# Tuning a nanobody against a Thermocladium protein

The target is an MJ1316 RNA cyclic group end recognition domain-containing protein from Thermocladium, possibly just one domain of it. The binder is a nanobody, numbered sequentially along its chain.

Target sequence: MVTIREVLNKLKWTGAAGDFEVTYVSRGAPNDEVTIQASSILELLHDGFVVEMEGSRTYIPYHRVVLIRSKSGEVLLDRRRR

Starting binder: QVQLVESGGGLVQAGGSLRLSCAASGSTFSIDVLGWYRQAPGKERELVAAIFISLNFIYYADSVKGRFTISRDNAKNTVYLQMNSLKPEDTAVYYCAADLEGEDELYWGQGTQVTVSS

Predicted starting complex, target first:
């Protein structure tokens, strides 16, 4: 089983992160989801990651992540389908 | 330690093909990513194609999709890059790279020059 942290870490240090997007649940956002570029992640911590959004830093727990996909549509992880 | 040795580079006319090979040796049992990067003069090194073994995923940069194919010979710890329909903008030094499971760094080959003439 490959964890969200393991996927994101692999994309970051291999240089592939700029071609991938991460979608997570965020109450109040359109459709209660937010999509960011994986390259916007500033720090990967044990239980979540820090992302820079509009000049501020936001902590997102890994369990909120529902989708990791390439910009061309290839899906690495999809937790919506069940 | 892992050592990576590239071969197969050279000079080719636009529209032509080349096949690059990268042989991995040493402590290869933990290899989790095998891939190809390239660096043109004055540009940053970029990921071209990679096999993400545990993720069961093959990555291609948009600029090479449909033209390049990465493959692996599991018995020999060898990765290949078949480059078809080559363009002058594919001219670069091509580097093989490997990641070992549990590590946050890449092991690099010495590079092989690919030159595509118009």
């Amino acid at each position: 089983m490959v964890t969200i942290r393991e996927v994101l870490n692999k994309l970051k240090w291999t240089g592939a992160a700029g071609d991938f997007e991460v979608t997570y649940v965020s109450r109040g956002a359109p459709n209660d989801e937010v999509t960011i570029q994986a390259s916007s992640i500033l720090e990967l911590l044990h239980d979540g990651f820090v992302v820079e959004m509009e000049g501020s830093r936001t902590y997102i727990p890994y369990h909120r992540v529902v989708l990791i996909r390439s910009k061309s549509g290839e899906v690495l992880l999809d937790r919506r389908r069940r | 330690q892992v050592q990576l040795v590239e071969s197969g580079g050279g000079l080719v006319q636009a529209g032509g093909s080349l096949r690059l090979s990268c042989a991995a040796s040493g402590s290869t049992f933990s290899i989790d990513v095998l891939g190809w990067y390239r660096q043109a003069p004055g540009k940053e090194r970029e990921l071209v194609a990679a096999i993400f073994i545990s993720l069961n995923f093959i990555y291609y940069a948009d600029s090479v999709k449909g033209r390049f194919t990465i493959s692996r010979d599991n018995a020999k710890n060898t990765v290949y890059l078949q480059m078809n329909s080559l363009k002058p903008e594919d001219t670069a030094v091509y580097y093989c790279a490997a990641d070992l499971e549990g590590e946050d760094e890449l092991y690099w080959g010495q590079g092989t020059q690919v030159t595509v003439s118009s």

The target's site combines helical residues (V7, N9, K10, L11, W13, T14), strand residues (F20, L76) and loops that include V2, A16, D19 and E74. At the start, the binder's CDR1 meets target K10, CDR2 reaches from V2 to L76, and CDR3 touches N9, K10 and W13.

All structures and outcomes here come from computation, not from experiment. Each round mutates the baseline, the best design so far, and is compared with it.

## Round 1: D to N at position 99, D to V at position 104

Does this variant retain less affinity for the target than the baseline?

Prediction: No, it retains about the same. In CDR3, N99 replaces a salt bridge to target K10 with a hydrogen bond. V104 loses the hydrogen bond to target N9 but still rests against W13. Neither negative charge appears essential.

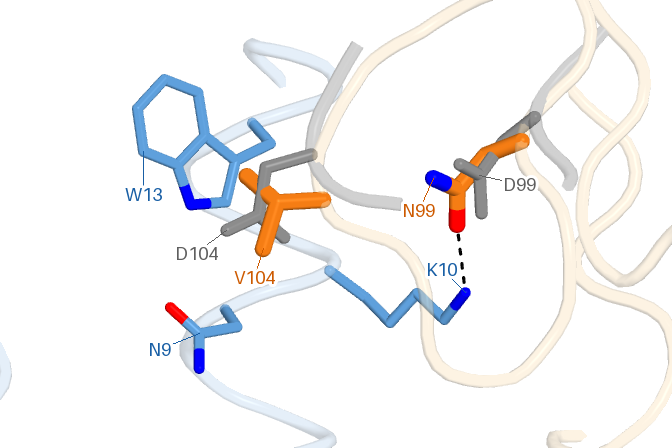
Mutations at binder positions 99 (D to N) and 104 (D to V), with old side chains gray, new ones orange and target N9, K10 and W13 blue. Only one of the repeated predictions is pictured each time, with dashes for its possible hydrogen bonds; the text counts only contacts that most of the models share.

## Round 2: F to Y at position 52, L to G at 55, Y to G at 59, D to E at 99

Up, down or flat: where does binding go?

Prediction: Far down, with no reliable binding arrangement. The glycines remove CDR2 side chains that touch target V2 (binder L55) and D19 and F20 (binder Y59). That lost surface is a plausible cause, but four simultaneous mutations prevent assigning blame.

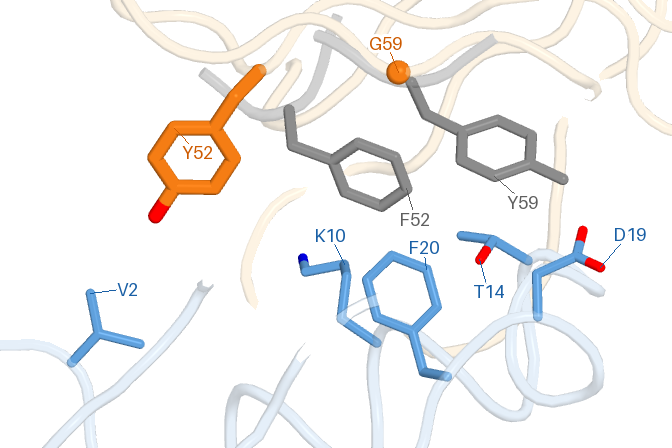
Y to G at position 59 and F to Y at 52, overlaid on the baseline pose near target K10, T14, D19 and F20.

## Round 3: V to I at position 33, F to M at 52, E to G at 103, L to S at 106

Should this variant be considered a downgrade?

Prediction: Yes, a large one, with no dependable placement on the target. In the baseline, binder V33 and F52 lie against target K10, and F52 also covers T14. Binder E103 has no steady contact, and L106 only grazes target W13. Losing the ring at 52 may matter, though it is not tested alone.

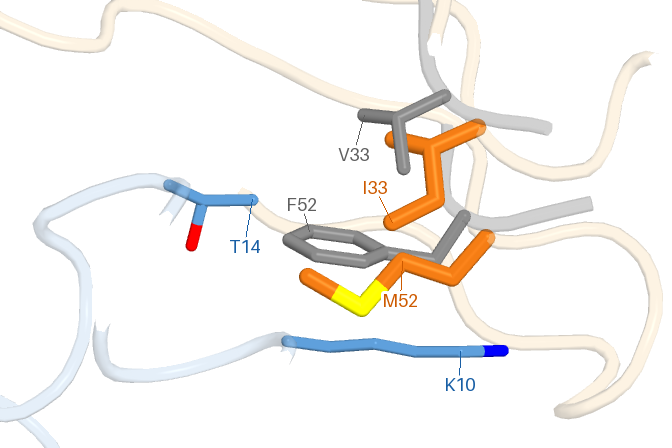
F to M at position 52 and V to I at 33, with target K10 and T14.

## Round 4: F to Y at position 52

What consequence does this mutation have for binding?

Prediction: Binding becomes stronger. Y52 in CDR2 keeps the ring's packing against target K10 and T14 and adds a hydrogen bond to T14, the likely source of the gain. This also points to the other mutations as the trouble in round 2. The Y52 variant becomes the baseline.

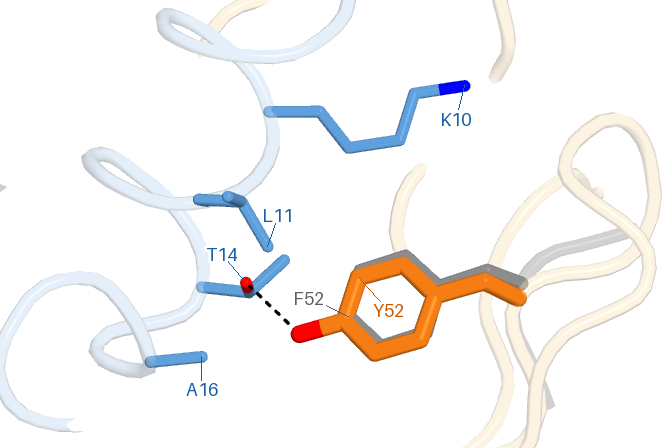
F to Y at position 52, with target K10, L11, T14 and A16.

## Round 5: Y to E at position 52, D to E at position 104

Does this double mutant retain less affinity than the baseline?

Prediction: Yes, far less, and its position on the target is uncertain. Binder position 52 gives up the ring that covers target K10 and T14, while the acid at 104, beside target N9 and W13, grows longer. This round cannot separate the two.

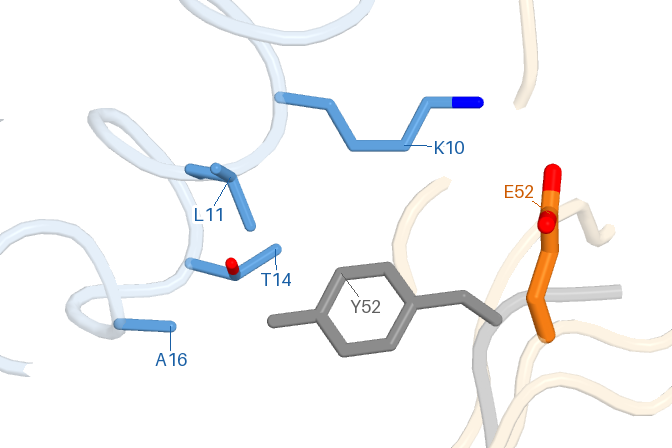
Y to E at position 52, overlaid on the baseline pose with target K10, L11, T14 and A16.

## Round 6: Y to E at position 52

Is binding up, down or flat with this mutation alone?

Prediction: Sharply down, again without a trustworthy pose. This mutation is enough to account for round 5. Glutamate could in principle pair with target K10, but the spot seems to need a broad surface against the lysine's hydrocarbon stem and T14.

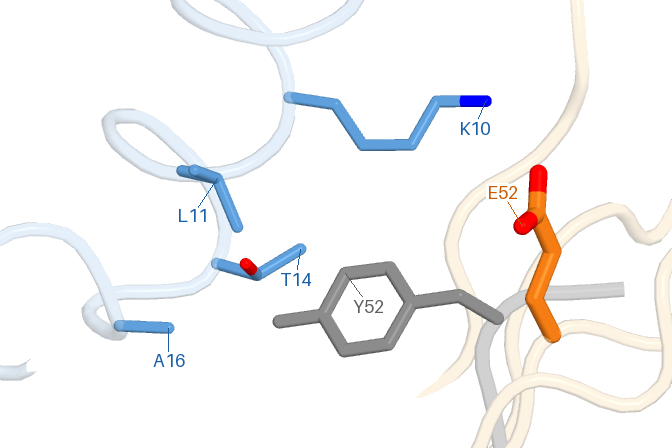
Glutamate replacing tyrosine at position 52, placed on the baseline pose beside target K10, L11, T14 and A16.

## Round 7: I to L at position 58

Is this variant a downgrade from the baseline?

Prediction: No, essentially a lateral move. Both side chains only brush target E74 from CDR2, so exchanging these similar hydrophobic residues changes little. The baseline keeps I58.

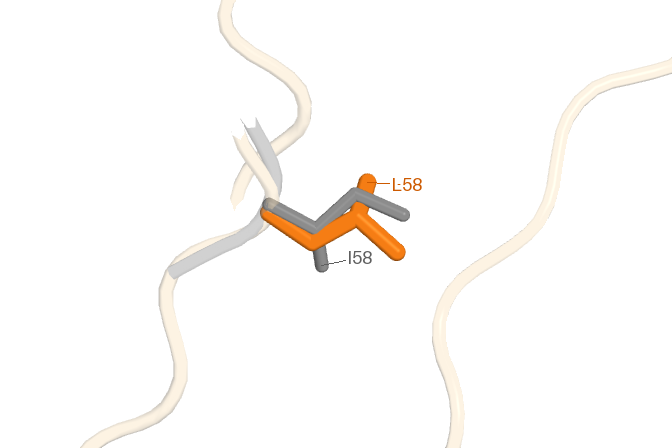
I to L at position 58, with no target residue near enough to draw.

## Round 8: D to K at position 104

What does this mutation do to binding?

Prediction: Binding is essentially unchanged. Binder K104 loses the hydrogen bond to target N9 and brings a positive charge near target R5, yet still packs against W13. As with valine in round 1, the position seems tolerant, and the baseline keeps D104.

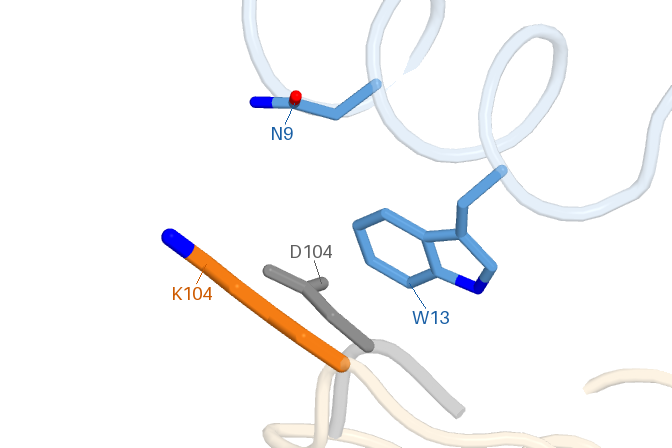
D to K at position 104, with target N9 and W13.

## Round 9: Y to E at position 52, D to E at position 99

Does this pair leave less affinity than the baseline has?

Prediction: Yes, much less, with no convincing docked arrangement. Binder D99 only skims target K10 in the current baseline. Since E52 is already damaging alone, the result shows only that a longer acid at 99 does not rescue it.

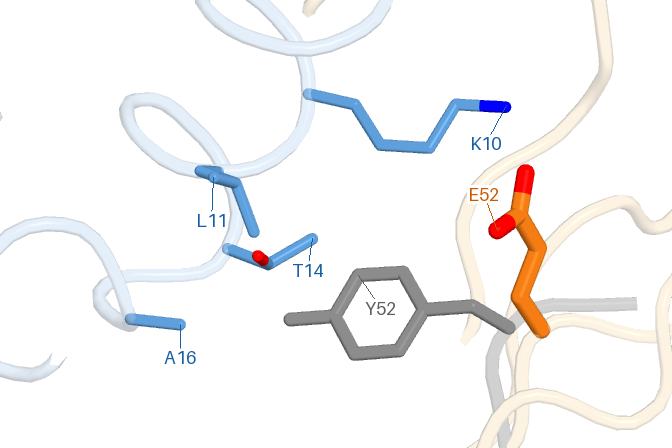
Y to E at position 52, superimposed on the baseline pose near target K10, L11, T14 and A16.

## Round 10: V to I at position 33, L to F at position 55

Up, down or flat: how does binding respond?

Prediction: Up. In CDR1, I33 keeps valine's contacts with target K10 and T14. In CDR2, F55 reaches target V7 and L76 as well as V2 and K10, and framework L47 gains contact with target T14. Fuller hydrophobic packing may explain the gain, though neither mutation is isolated. Both enter the baseline.

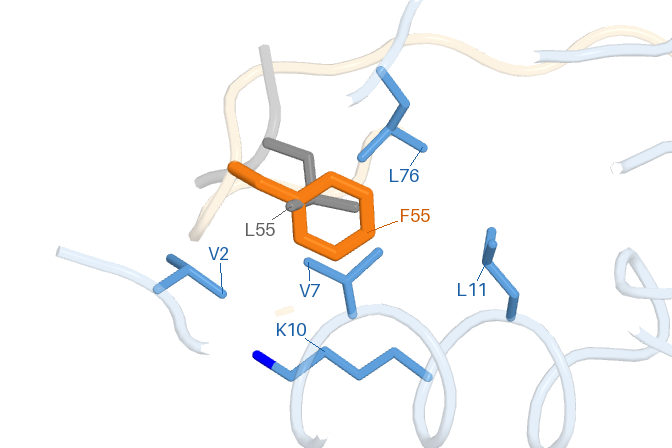
L to F at position 55, with target V2, V7, K10, L11 and L76.

## Round 11: Y to M at position 52, F to V at 57, E to D at 103, D to E at 104

Should this combination count as a downgrade?

Prediction: Yes, a severe one, leaving no reliable pose. Two binder rings disappear: Y52, which here covers target K10, L11 and T14, and F57, which lies against F20, E74 and L76. These losses seem likelier causes than the conservative acid swaps in CDR3.

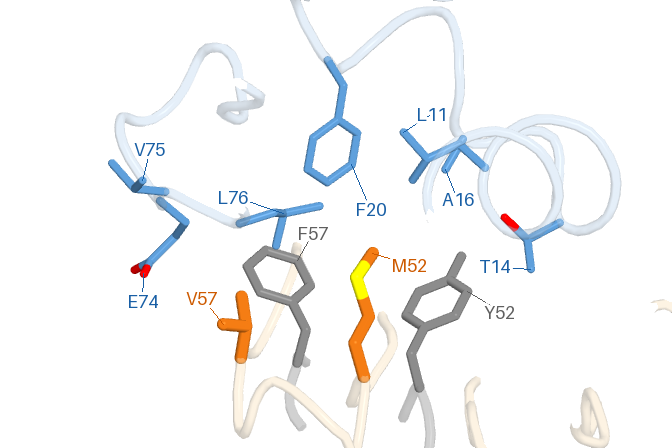
Y to M at position 52 and F to V at 57, with target L11, T14, F20, E74 and L76.

## Round 12: F to L at position 55, D to A at 99, D to S at 104, L to F at 106

What consequence do these mutations have for binding?

Prediction: Binding becomes much stronger. In CDR3, A99 packs against target W13, which D99 hardly reaches. S104 stays against W13 and restores a hydrogen bond to target N9, while F106 covers T14 as well as W13. Binder L55 keeps all the contacts of F55, so these do not require a ring.

Binder I33 and L47 lose touch with target T14, and Y52 with L11. A less charged, better-fitting surface around W13 plausibly outweighs those losses, but no single mutation can take the credit. All four join the baseline.

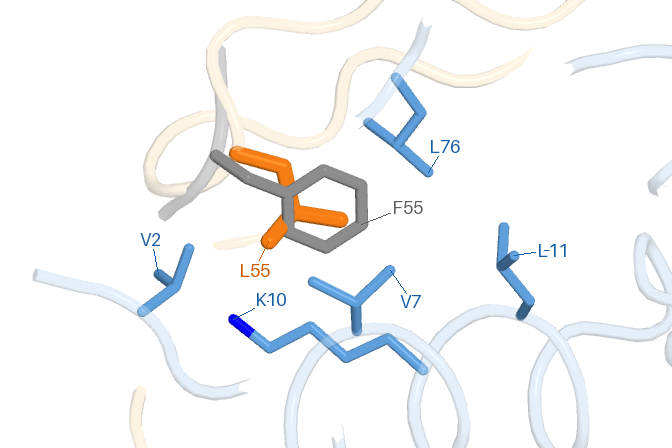
F to L at position 55, with target V2, V7, K10, L11 and L76.

## Round 13: F to Y at position 106

Does this variant hold less affinity than the baseline?

Prediction: No, about the same. Y106 stays against target W13 but loses T14, and binder L55 slips away from target V7. Those contacts seem dispensable here, and the hydroxyl brings no evident benefit. F106 stays.

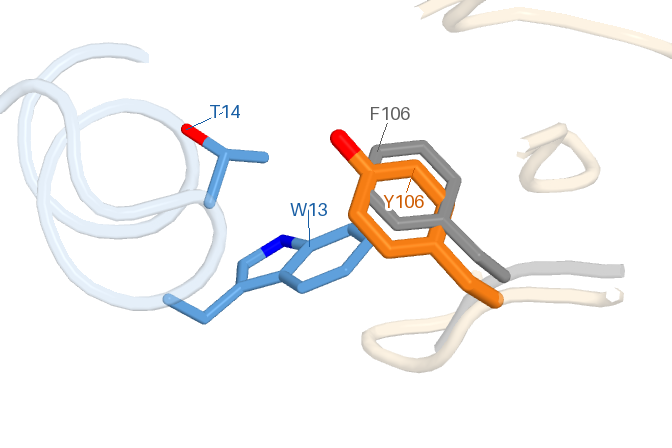
F to Y at position 106, with target W13 and T14.

## Round 14: F to Y at position 57, F to W at position 106

Does binding go up, go down or stay flat?

Prediction: Down. Y57 keeps its packing on target F20, E74 and L76 and adds a hydrogen bond to E74, while W106 still touches W13 and T14. The contacts do not explain the decline, and either mutation could be responsible. An extra hydrogen bond does not guarantee a better design.

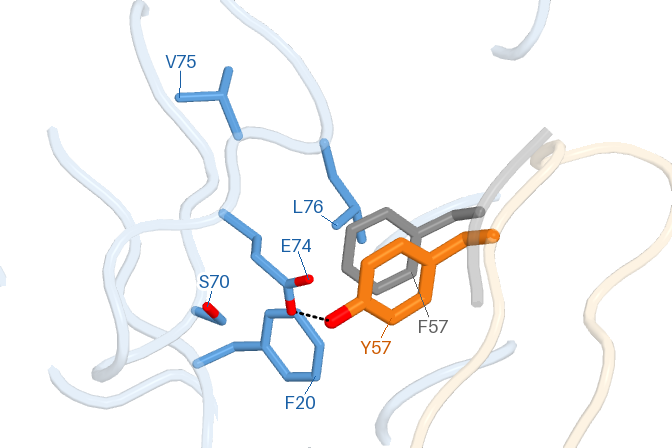
F to Y at position 57, with target F20, S70, E74, V75 and L76.

## Round 15: Y to E at position 59, F to I at position 106

Is this pair a downgrade from the baseline?

Prediction: Yes, a large one, with no well-defined placement. Binder Y59 packs against target A16, D19 and F20 and hydrogen-bonds to D19. Glutamate removes that ring and could be repelled by D19. The loss of the ring at 106, beside target W13, may also contribute.

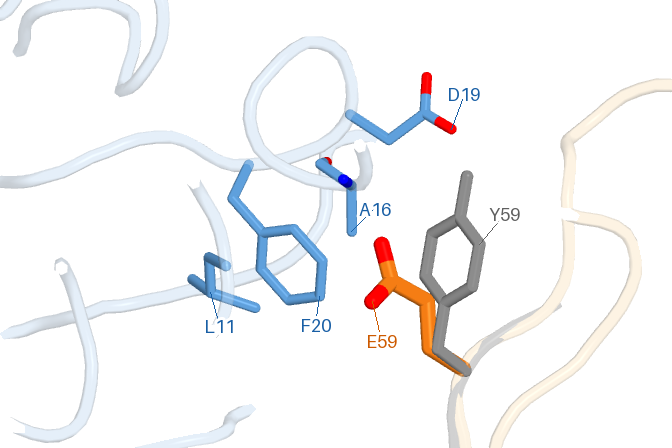
Y to E at position 59, overlaid on the baseline pose with target L11, A16, D19 and F20.

## Round 16: Y to L at position 52, L to F at 55, S to P at 104, F to L at 106

How do these mutations affect binding?

Prediction: Binding becomes far weaker, and the pose is unresolved. Binder F55 and L106 both appear in an earlier baseline, so suspicion falls more on the other two. L52 lacks the ring and hydroxyl that engage target T14, and P104 may bend CDR3 away from target N9 and W13.

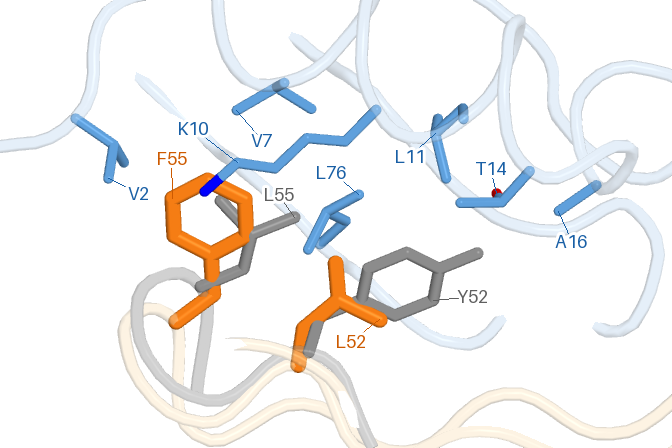
L to F at position 55 and Y to L at 52, placed on the baseline pose near target V2, V7, K10, T14 and L76.

## Round 17: D to N at position 32, S to H at 54, Y to N at 59, F to Y at 106

Does this variant retain less affinity than the baseline?

Prediction: Yes, far less, with no credible pose. The mutations alter two partners of target K10, the salt-bridging D32 and the hydrogen-bonding S54, and remove the Y59 ring from target D19 and F20. Y106 is neutral alone, so the cause probably lies among those three.

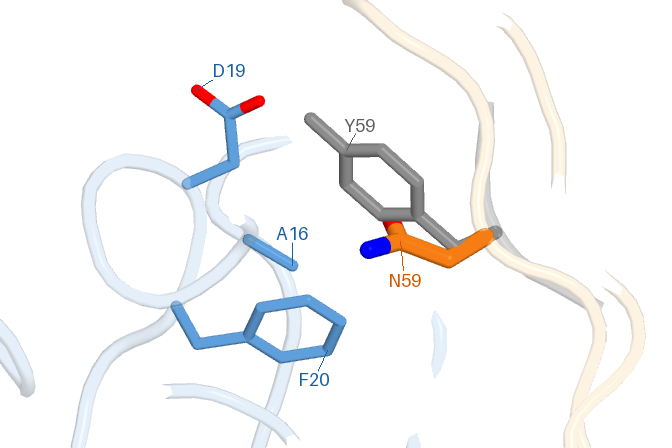
Y to N at position 59, overlaid on the baseline pose with target A16, D19 and F20.

## Round 18: F to M at position 57

Up, down or flat: what happens to binding?

Prediction: Flat. M57 loses contact with target E74 but keeps F20 and L76, suggesting that a long hydrophobic side chain can stand in for the ring. The baseline keeps F57.

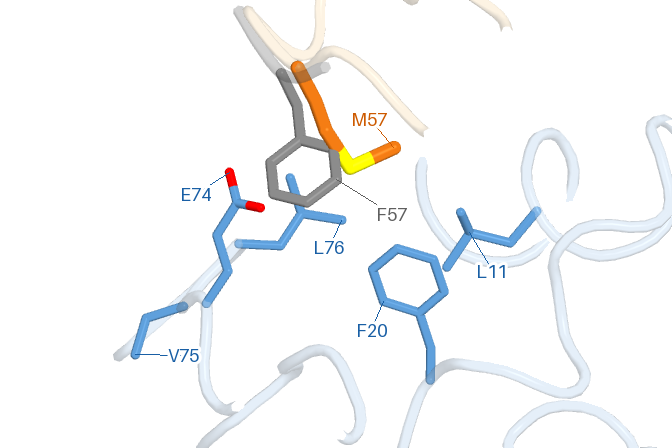
F to M at position 57, with target L11, F20, E74, V75 and L76.

## What this target wants from a binder

The best design is the round 12 variant, predicted to bind far better than the start and with a confidently modelled interface. It carries V to I at position 33, F to Y at 52, D to A at 99, D to S at 104 and L to F at 106.

Final binder: QVQLVESGGGLVQAGGSLRLSCAASGSTFSIDILGWYRQAPGKERELVAAIYISLNFIYYADSVKGRFTISRDNAKNTVYLQMNSLKPEDTAVYYCAAALEGESEFYWGQGTQVTVSS

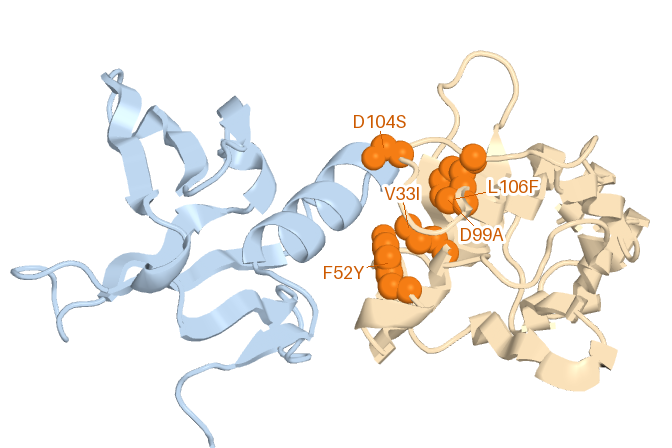
The final complex, with the target pale blue, the binder pale orange and side chains that differ from the start as orange spheres.

At target K10 and T14, the predictions favor an aromatic residue at binder position 52, with tyrosine ahead of phenylalanine. Binder D32, I33 and S54 surround K10 with a salt bridge, packing and a hydrogen bond, and framework Y37 bonds to the T14 backbone.

Along the rest of CDR2, they favor hydrophobic side chains: leucine or phenylalanine at 55 for target V2, V7 and L76, and phenylalanine or methionine at 57 for F20 and L76. They also favor keeping Y59 against target D19 and F20. Around target W13, the preferred CDR3 combines small, uncharged A99 and S104 with phenylalanine or tyrosine at 106.

The clearest thing to avoid is glutamate at 52. Every variant with a nonaromatic residue at 52 or 59 is predicted to bind far worse, although only E52 is tested alone. The Y57 and W106 pairing is also disfavored.